Fitting a minibinder to an SRPBCC domain-containing protein

A surface that mixes aromatic rings with charged groups asks two things of a binder. It must cover the nonpolar side chains closely enough to displace water, and it must leave each polar group either solvated or suitably paired. This site on an SRPBCC domain-containing protein from Hyphomicrobiales poses that problem to a helical minibinder of 94 residues.

The target sequence is: MTDRSVIHATFSLQRTYPAPRARVFDAFANPGKKRQWAYGAPEGGHTLDFRVGGAEHVEMPGPGGGKFVYEGVYQDIVDGERIIYTYTFDYGSGPAGATLATIELADAEDGGTHLKLTEQGAYLDGFDGPKFWESGTTSLLDRLGESLK

The starting binder sequence is: GEEELKRRIIEVIREMLPVLFKEAEGLEPFPGKMMLAVLKRIKERVDKFGERYSVEELRALLKLAEDHAEFIIKANPDARGKFEELLRRAARLR

The predicted pose of the binder on its target:
Amino acid sequence: MTDRSVIHATFSLQRTYPAPRARVFDAFANPGKKRQWAYGAPEGGHTLDFRVGGAEHVEMPGPGGGKFVYEGVYQDIVDGERIIYTYTFDYGSGPAGATLATIELADAEDGGTHLKLTEQGAYLDGFDGPKFWESGTTSLLDRLGESLK
Amino acid sequence: GEEELKRRIIEVIREMLPVLFKEAEGLEPFPGKMMLAVLKRIKERVDKFGERYSVEELRALLKLAEDHAEFIIKANPDARGKFEELLRRAARLR
């Protein structure tokens, strides 16, 4: 029996990093940096065309000889301030969901940066949803912070 | 019988899942995040449809859970001890 479903949700996460906006922004824009802090992927497992209409692709080995695939497309980029992108994940049997992500950067005290990440997603067929993705996204933002030290 | 075998397969999957969830949370976020999504789906299928699946279908879910355990062990060999008994039980049910 196939259990088809869709759950929709929005969540936001915030971080303050002890780095200027230009450094935080570059961590998203620079292919080598993003590959390392976000994915830990080998050089051939990640491509990033950081421009409006450009794509980000991540491909990683998965259980049982399958693979995990991330596909993202940039929808809006304001240098040092805002990044909007849409993405999907595929676990080997088609997309598990679709998400709109918004990253906003603002100056913080002592030369740091406030980051706000908002995700609005559709989560398909038991690939639940906001609580699970929020936890994983929290871990990614913590890794970003470590990469900026 | 067949019902006893189904029950034992479901039991091993259910016992393996908490270990799988915990160890996947310890991986790099991208493979860990993706694995957690698949593991959640396995849990829901077993919880909602476990008794309705055939032995063959339950063995497919068991294999999927085992594949995730082996992937975790490859990424973090220290986790092998946490799965050994469960993997041994799973092997006997195939």
């Amino acid at each position: 029996m196939t259990d088809r479903s869709v759950i929709h949700a929005t969540f936001s996460l915030q971080r303050t990093y002890p780095a200027p906006r230009a450094r935080v922004f570059d961590a998203f824009a620079n292919p080598g940096k993003k590959r390392q802090w976000a994915y830990g992927a080998p050089e051939g497992g990640h491509t990033l065309d950081f421009r409006v209409g450009g794509a980000e692709h991540v491909e990683m080995p998965g259980p049982g000889g399958g693979k995990f695939v991330y596909e993202g497309v940039y929808q809006d980029i304001v240098d040092g301030e805002r990044i909007i992108y849409t993405y999907t994940f595929d676990y080997g049997s088609g997309p598990a969901g679709a998400t709109l992500a918004t990253i906003e950067l603002a100056d913080a005290e002592d030369g740091g940066t406030h980051l706000k990440l908002t995700e609005q997603g559709a989560y398909l067929d038991g690939f639940d949803g906001p609580k699970f993705w929020e936890s994983g996204t929290t871990s990614l933002l913590d890794r970003l912070g470590e990469s900026l030290k | 019988g067949e019902e006893e075998l189904k029950r034992r397969i479901i039991e091993v999957i259910r016992e393996m899942l908490p270990v799988l969830f915990k160890e996947a949370e310890g991986l790099e976020p991208f493979p860990g995040k993706m694995m957690l999504a698949v593991l959640k789906r396995i849990k829901e299928r077993v919880d909602k449809f476990g008794e309705r699946y055939s032995v063959e279908e339950l063995r497919a879910l068991l294999k999927l859970a085992e594949d995730h355990a082996e992937f975790i062990i490859k990424a973090n060999p220290d986790a092998r001890g946490k799965f050994e008994e469960l993997l041994r039980r799973a092997a006997r049910l195939r």

Most of the interface comes from the binder's second helix, which runs past the target's Tyr39, Phe68, Tyr91, Phe132 and Trp133, with target Arg143 near one end and target Asp3 near the other. The binder's third helix rests against the stretch around target Pro63. Each round makes one change to the incumbent, the best design so far, and compares the two. All structures here are models, and the effects on binding are estimated from them without any experimental test.

The first round makes the change Asp67→Ile in the binder's third helix, and predicted affinity decreases. The aspartate lies against target Pro63 and Gly64, whereas the isoleucine variant cannot be placed reliably on the target. A hydrophobic side chain beside a proline is chemically plausible, but without a trustworthy structure the cause of the loss stays open. The starting design remains the incumbent.

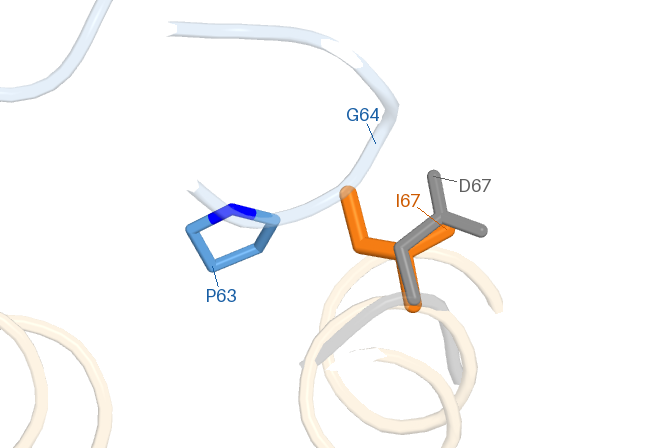
Asp67→Ile beside target Pro63 and Gly64, with the old side chain in gray, the new one in orange and target residues in blue. Dashes in these pictures mark polar contacts in a single prediction; the text follows the consensus of the predictions, so the two can differ.

Lys48→Arg, near the end of the second helix, leaves predicted affinity about the same. The lysine forms a salt bridge with target Asp3. Arginine keeps the positive charge but finds no consistent partner, and binder Phe49 loses touch with target Met1. Since the loss makes so little difference, this bridge may be worth little, as is common for ion pairs that compete with water. Lys48 stays.

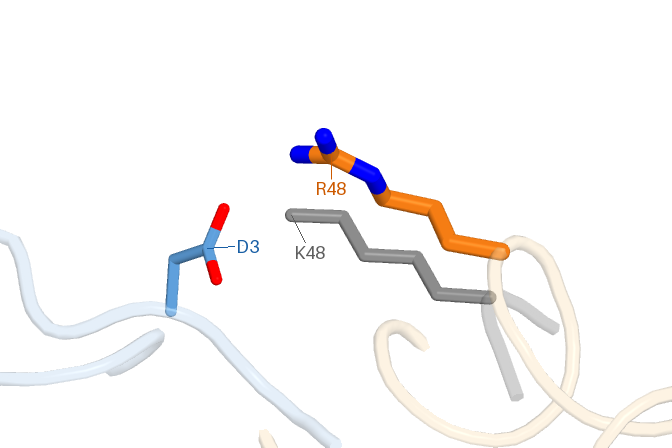
Lys48→Arg shown with target Asp3.

For Met34→Leu, in the second helix, the predicted effect is neutral. Leucine keeps the methionine's contacts with target Phe68, Phe89 and Tyr91 and adds Trp133. Elsewhere, binder Ala37 reaches target Phe127, while binder Phe49 and Arg52 let go of target Met1. The two similarly sized nonpolar side chains appear to serve this aromatic cluster equally well, and the methionine is retained.

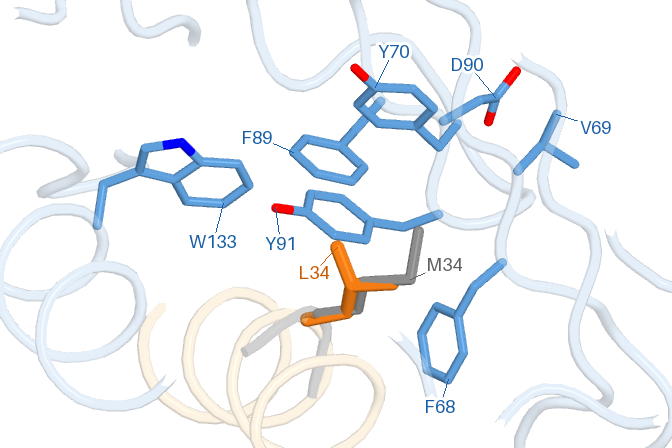
Met34→Leu among target Phe68, Phe89, Tyr91 and Trp133.

Glu44→His, farther along the same helix, is expected to enhance affinity. The glutamate holds a negative charge close to that of target Asp3. Histidine instead makes a hydrogen bond to Asp3 and rests on target Gly126, although binder Phe30 loses contact with target Phe89. The likely benefit is the exchange of a repulsion for a compatible polar pairing, which makes neighboring like charges worth checking in any model. The His44 variant becomes the incumbent.

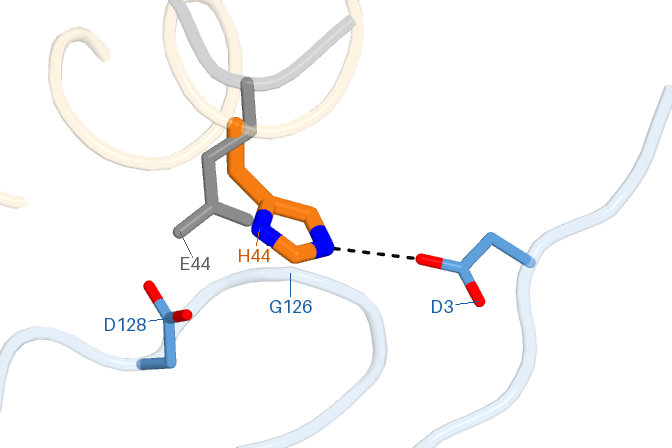
Glu44→His near target Asp3, Gly126 and Asp128.

In the third helix, Phe71→Tyr brings no appreciable shift in predicted affinity. Phenylalanine covers target Pro61, Gly62, Pro63 and Phe68. Tyrosine keeps most of that packing and forms a hydrogen bond to the Pro61 backbone, while binder Pro31 gains contact with target Phe68. A hydroxyl must give up water to make such a bond, so gain and cost may cancel. Phe71 is kept.

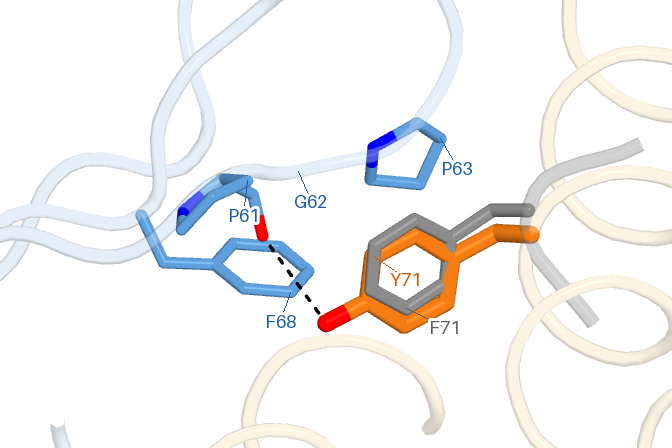
Phe71→Tyr alongside target Pro61, Gly62, Pro63 and Phe68.

The next round tries Lys33→Arg in the second helix, and the variant is expected to bind about as well as the incumbent. Lysine lies along target Trp133, Gly136 and Thr137 and donates a hydrogen bond to the threonine. Arginine retains only the contacts with Trp133 and Gly136, and binder Phe71 parts from target Phe68. The hydrogen bond seems to contribute little, and the change is set aside.

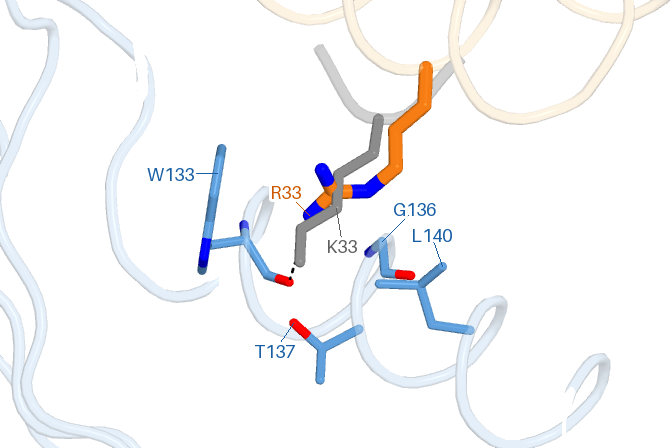
Lys33→Arg with target Trp133, Gly136, Thr137 and Leu140.

Met34→Tyr also leaves predicted affinity essentially level. In the current incumbent, the methionine touches target Phe68, Phe89, Tyr91 and Trp133, but tyrosine meets only Trp133. Binder Ala37 and Phe71 also lose their contacts with target Tyr91 and Phe68, respectively. The contacts do not explain why this thinner packing is tolerated. Met34 again stays.

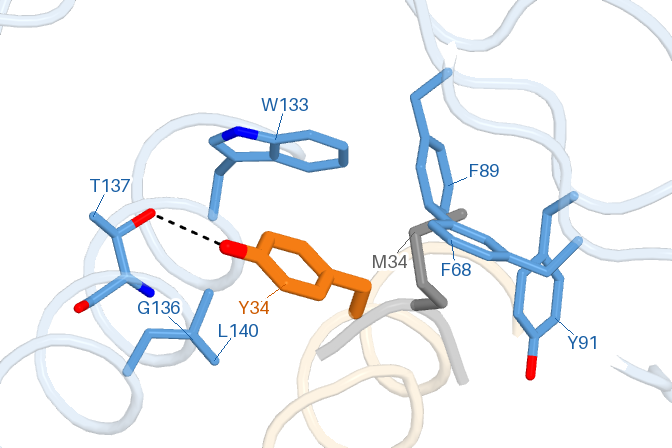
Met34→Tyr with target residues including Phe68, Phe89, Tyr91 and Trp133.

With Phe30→Ile, near the start of the second helix, the design is expected to be a weaker binder. Both side chains touch target Tyr39 and Met60, and isoleucine even adds target Leu140, while binder Phe71 loses target Phe68. A broad, flat ring probably fills this space better than a shorter, branched chain does. Touching the same neighbors need not mean fitting them equally well, and Phe30 is retained.

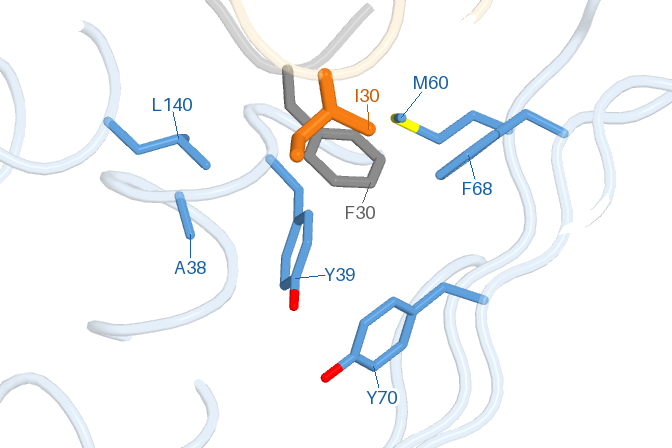
Phe30→Ile amid target Tyr39, Met60, Phe68, Tyr70 and Leu140.

His68→Leu, in the third helix, has a negligible predicted effect. Either residue leans on target Pro63, and in the variant binder Arg41 picks up a hydrogen bond to the backbone of target Leu124. The proline contact apparently does not depend on histidine's polar ring. The incumbent stands.

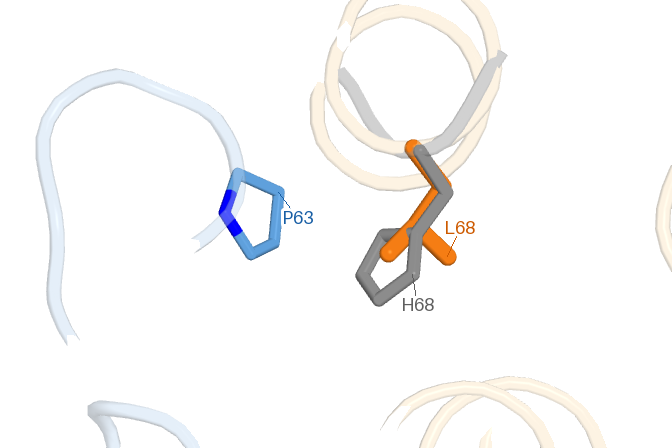
His68→Leu next to target Pro63.

Lys33→Ala is expected neither to enhance nor to reduce affinity. Alanine still touches target Trp133 but gives up Gly136 and Thr137, along with the hydrogen bond. Because alanine removes most of a side chain, it is a useful test of what that side chain is worth. Together with the arginine result, this suggests that the lysine's reach and charge are dispensable, though with nothing gained it remains in place.

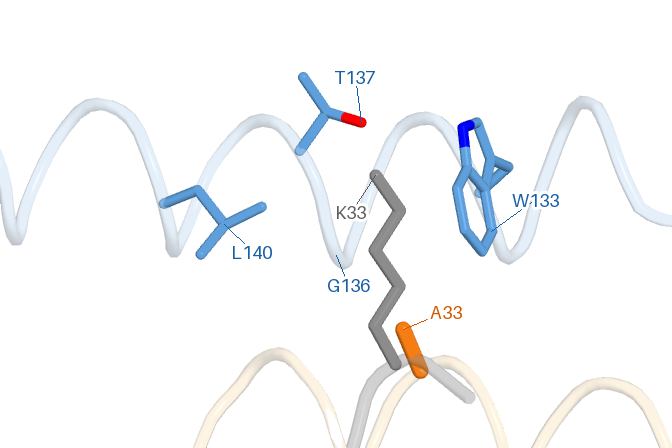
Lys33→Ala with target Trp133, Gly136, Thr137 and Leu140.

In the first helix, Phe21→Leu leaves predicted affinity roughly where it is. The phenylalanine meets target Phe132, whereas the shorter leucine makes no lasting contact with the target, and binder Phe71 slips off target Phe68. Unlike the ring at binder position 30, this one seems to be incidental to the interface. The change is not carried forward.

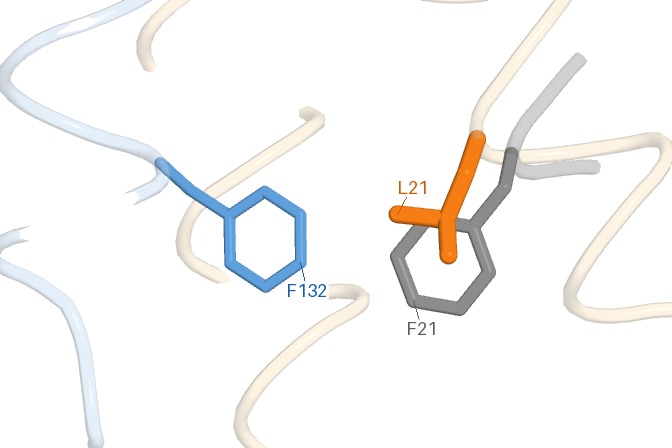
Phe21→Leu shown with target Phe132.

Back in the third helix, the predicted effect of Asp67→Gly is negative. In place of the aspartate's contacts with target Pro63 and Gly64, there is again no dependable bound arrangement to inspect. Glycine can loosen a helix, but that would not account for the isoleucine result. Both changes remove a short, acidic side chain, so its shape or charge may matter in a way the contacts do not reveal. Asp67 stays.

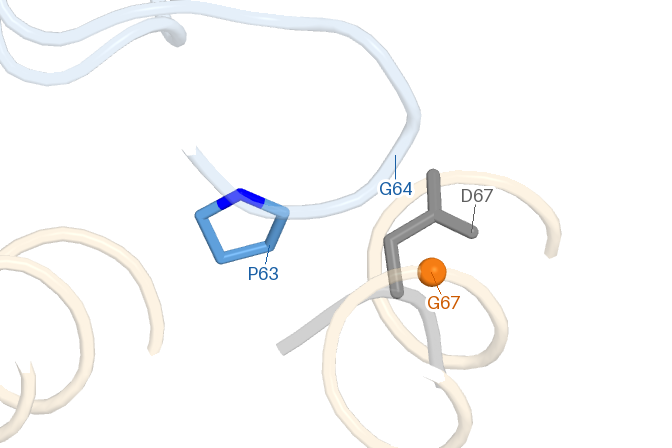
Asp67→Gly beside target Pro63 and Gly64.

With Met35→Val, in the second helix, predicted affinity increases. The methionine only grazes target Pro63 and Phe68, while valine settles against the Phe68 ring. A compact, branched side chain holds its nonpolar surface close to the helix and has less motion to lose on binding, which may be why the smaller residue suits this spot. Val35 joins His44 in the new incumbent.

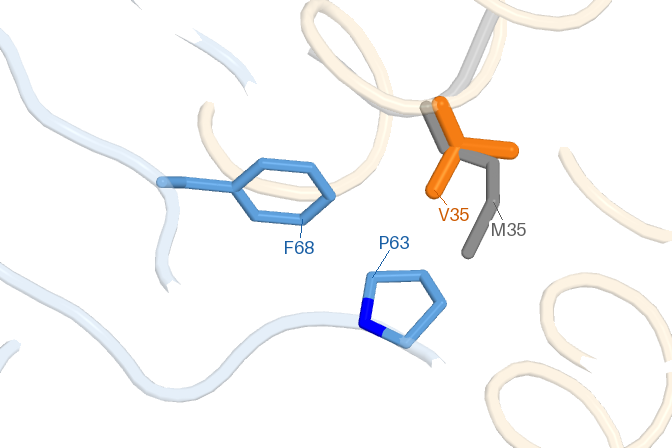
Met35→Val near target Pro63 and Phe68.

Lys40→Ser, in the middle of the second helix, is expected to give a stronger binder. Lysine touches target Asp128 and Phe132 and forms a salt bridge with the aspartate. Serine keeps both neighbors but replaces the bridge with a hydrogen bond to the Asp128 backbone, and binder Arg41 gains one to the backbone of target Leu124. A short polar residue may let the helix sit more snugly along this target loop, outweighing the lost ion pair. Ser40 is carried forward.

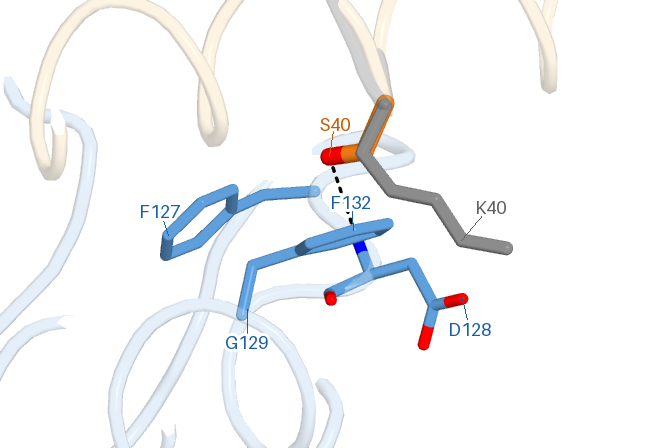
Lys40→Ser with target Phe127, Asp128, Gly129 and Phe132.

Pro29→Tyr, at the start of the second helix, is expected to reduce affinity. Tyrosine preserves the proline's contacts with target Ser139, Leu140 and Arg143 and adds a hydrogen bond to the backbone of target Gly136. At the far end of the helix, binder Lys48 loses its packing against target Asp3. Proline is well suited to the first turn of a helix, so a bulky replacement may disturb how the helix begins or lies, although the local contacts show no such cost. Pro29 is kept.

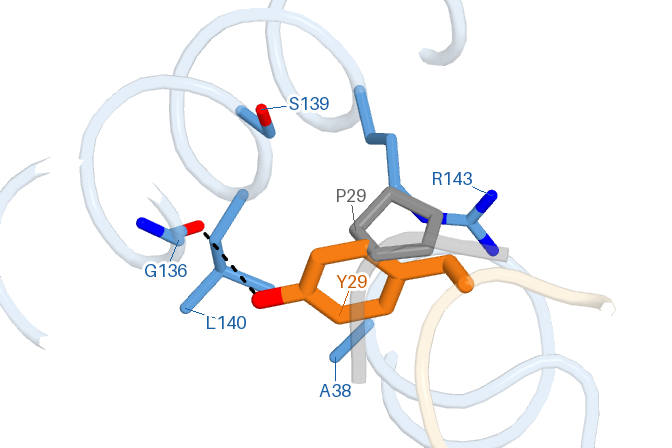
Pro29→Tyr near target Gly136, Ser139, Leu140 and Arg143.

The best design overall carries Met35→Val/Lys40→Ser/Glu44→His, and it is expected to be a far stronger binder than the starting design, with a confidently modeled interface.

Its sequence is: GEEELKRRIIEVIREMLPVLFKEAEGLEPFPGKMVLAVLSRIKHRVDKFGERYSVEELRALLKLAEDHAEFIIKANPDARGKFEELLRRAARLR

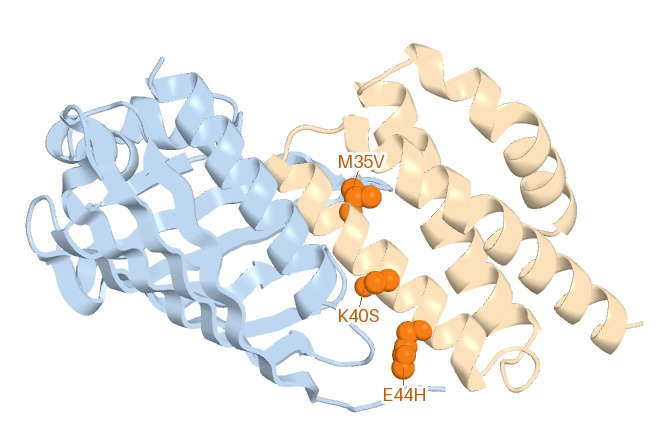
The whole final complex, with the target in pale blue, the binder in pale orange and binder Val35, Ser40 and His44 as orange spheres.

Against this target, the predictions favor a second helix that begins with close nonpolar packing and continues with well-matched polar groups. The nonpolar part calls for proline at binder position 29, an aromatic ring at 30 against target Tyr39 and Met60, and a compact hydrophobic residue at 35 against target Phe68. The polar part calls for a small hydrogen-bonding residue at 40 facing the backbone of target Asp128, and a residue such as histidine at 44 to pair with target Asp3. On the third helix, aspartate is preferred at 67.

Binder positions 21, 33, 34, 48, 68 and 71 accept the replacements tried with little predicted effect. The models argue against an acidic side chain at 44, isoleucine at 30, tyrosine at 29, and isoleucine or glycine at 67. They also favor short side chains over the long, flexible ones at 35 and 40, and they do not reliably reward an added hydrogen bond or salt bridge.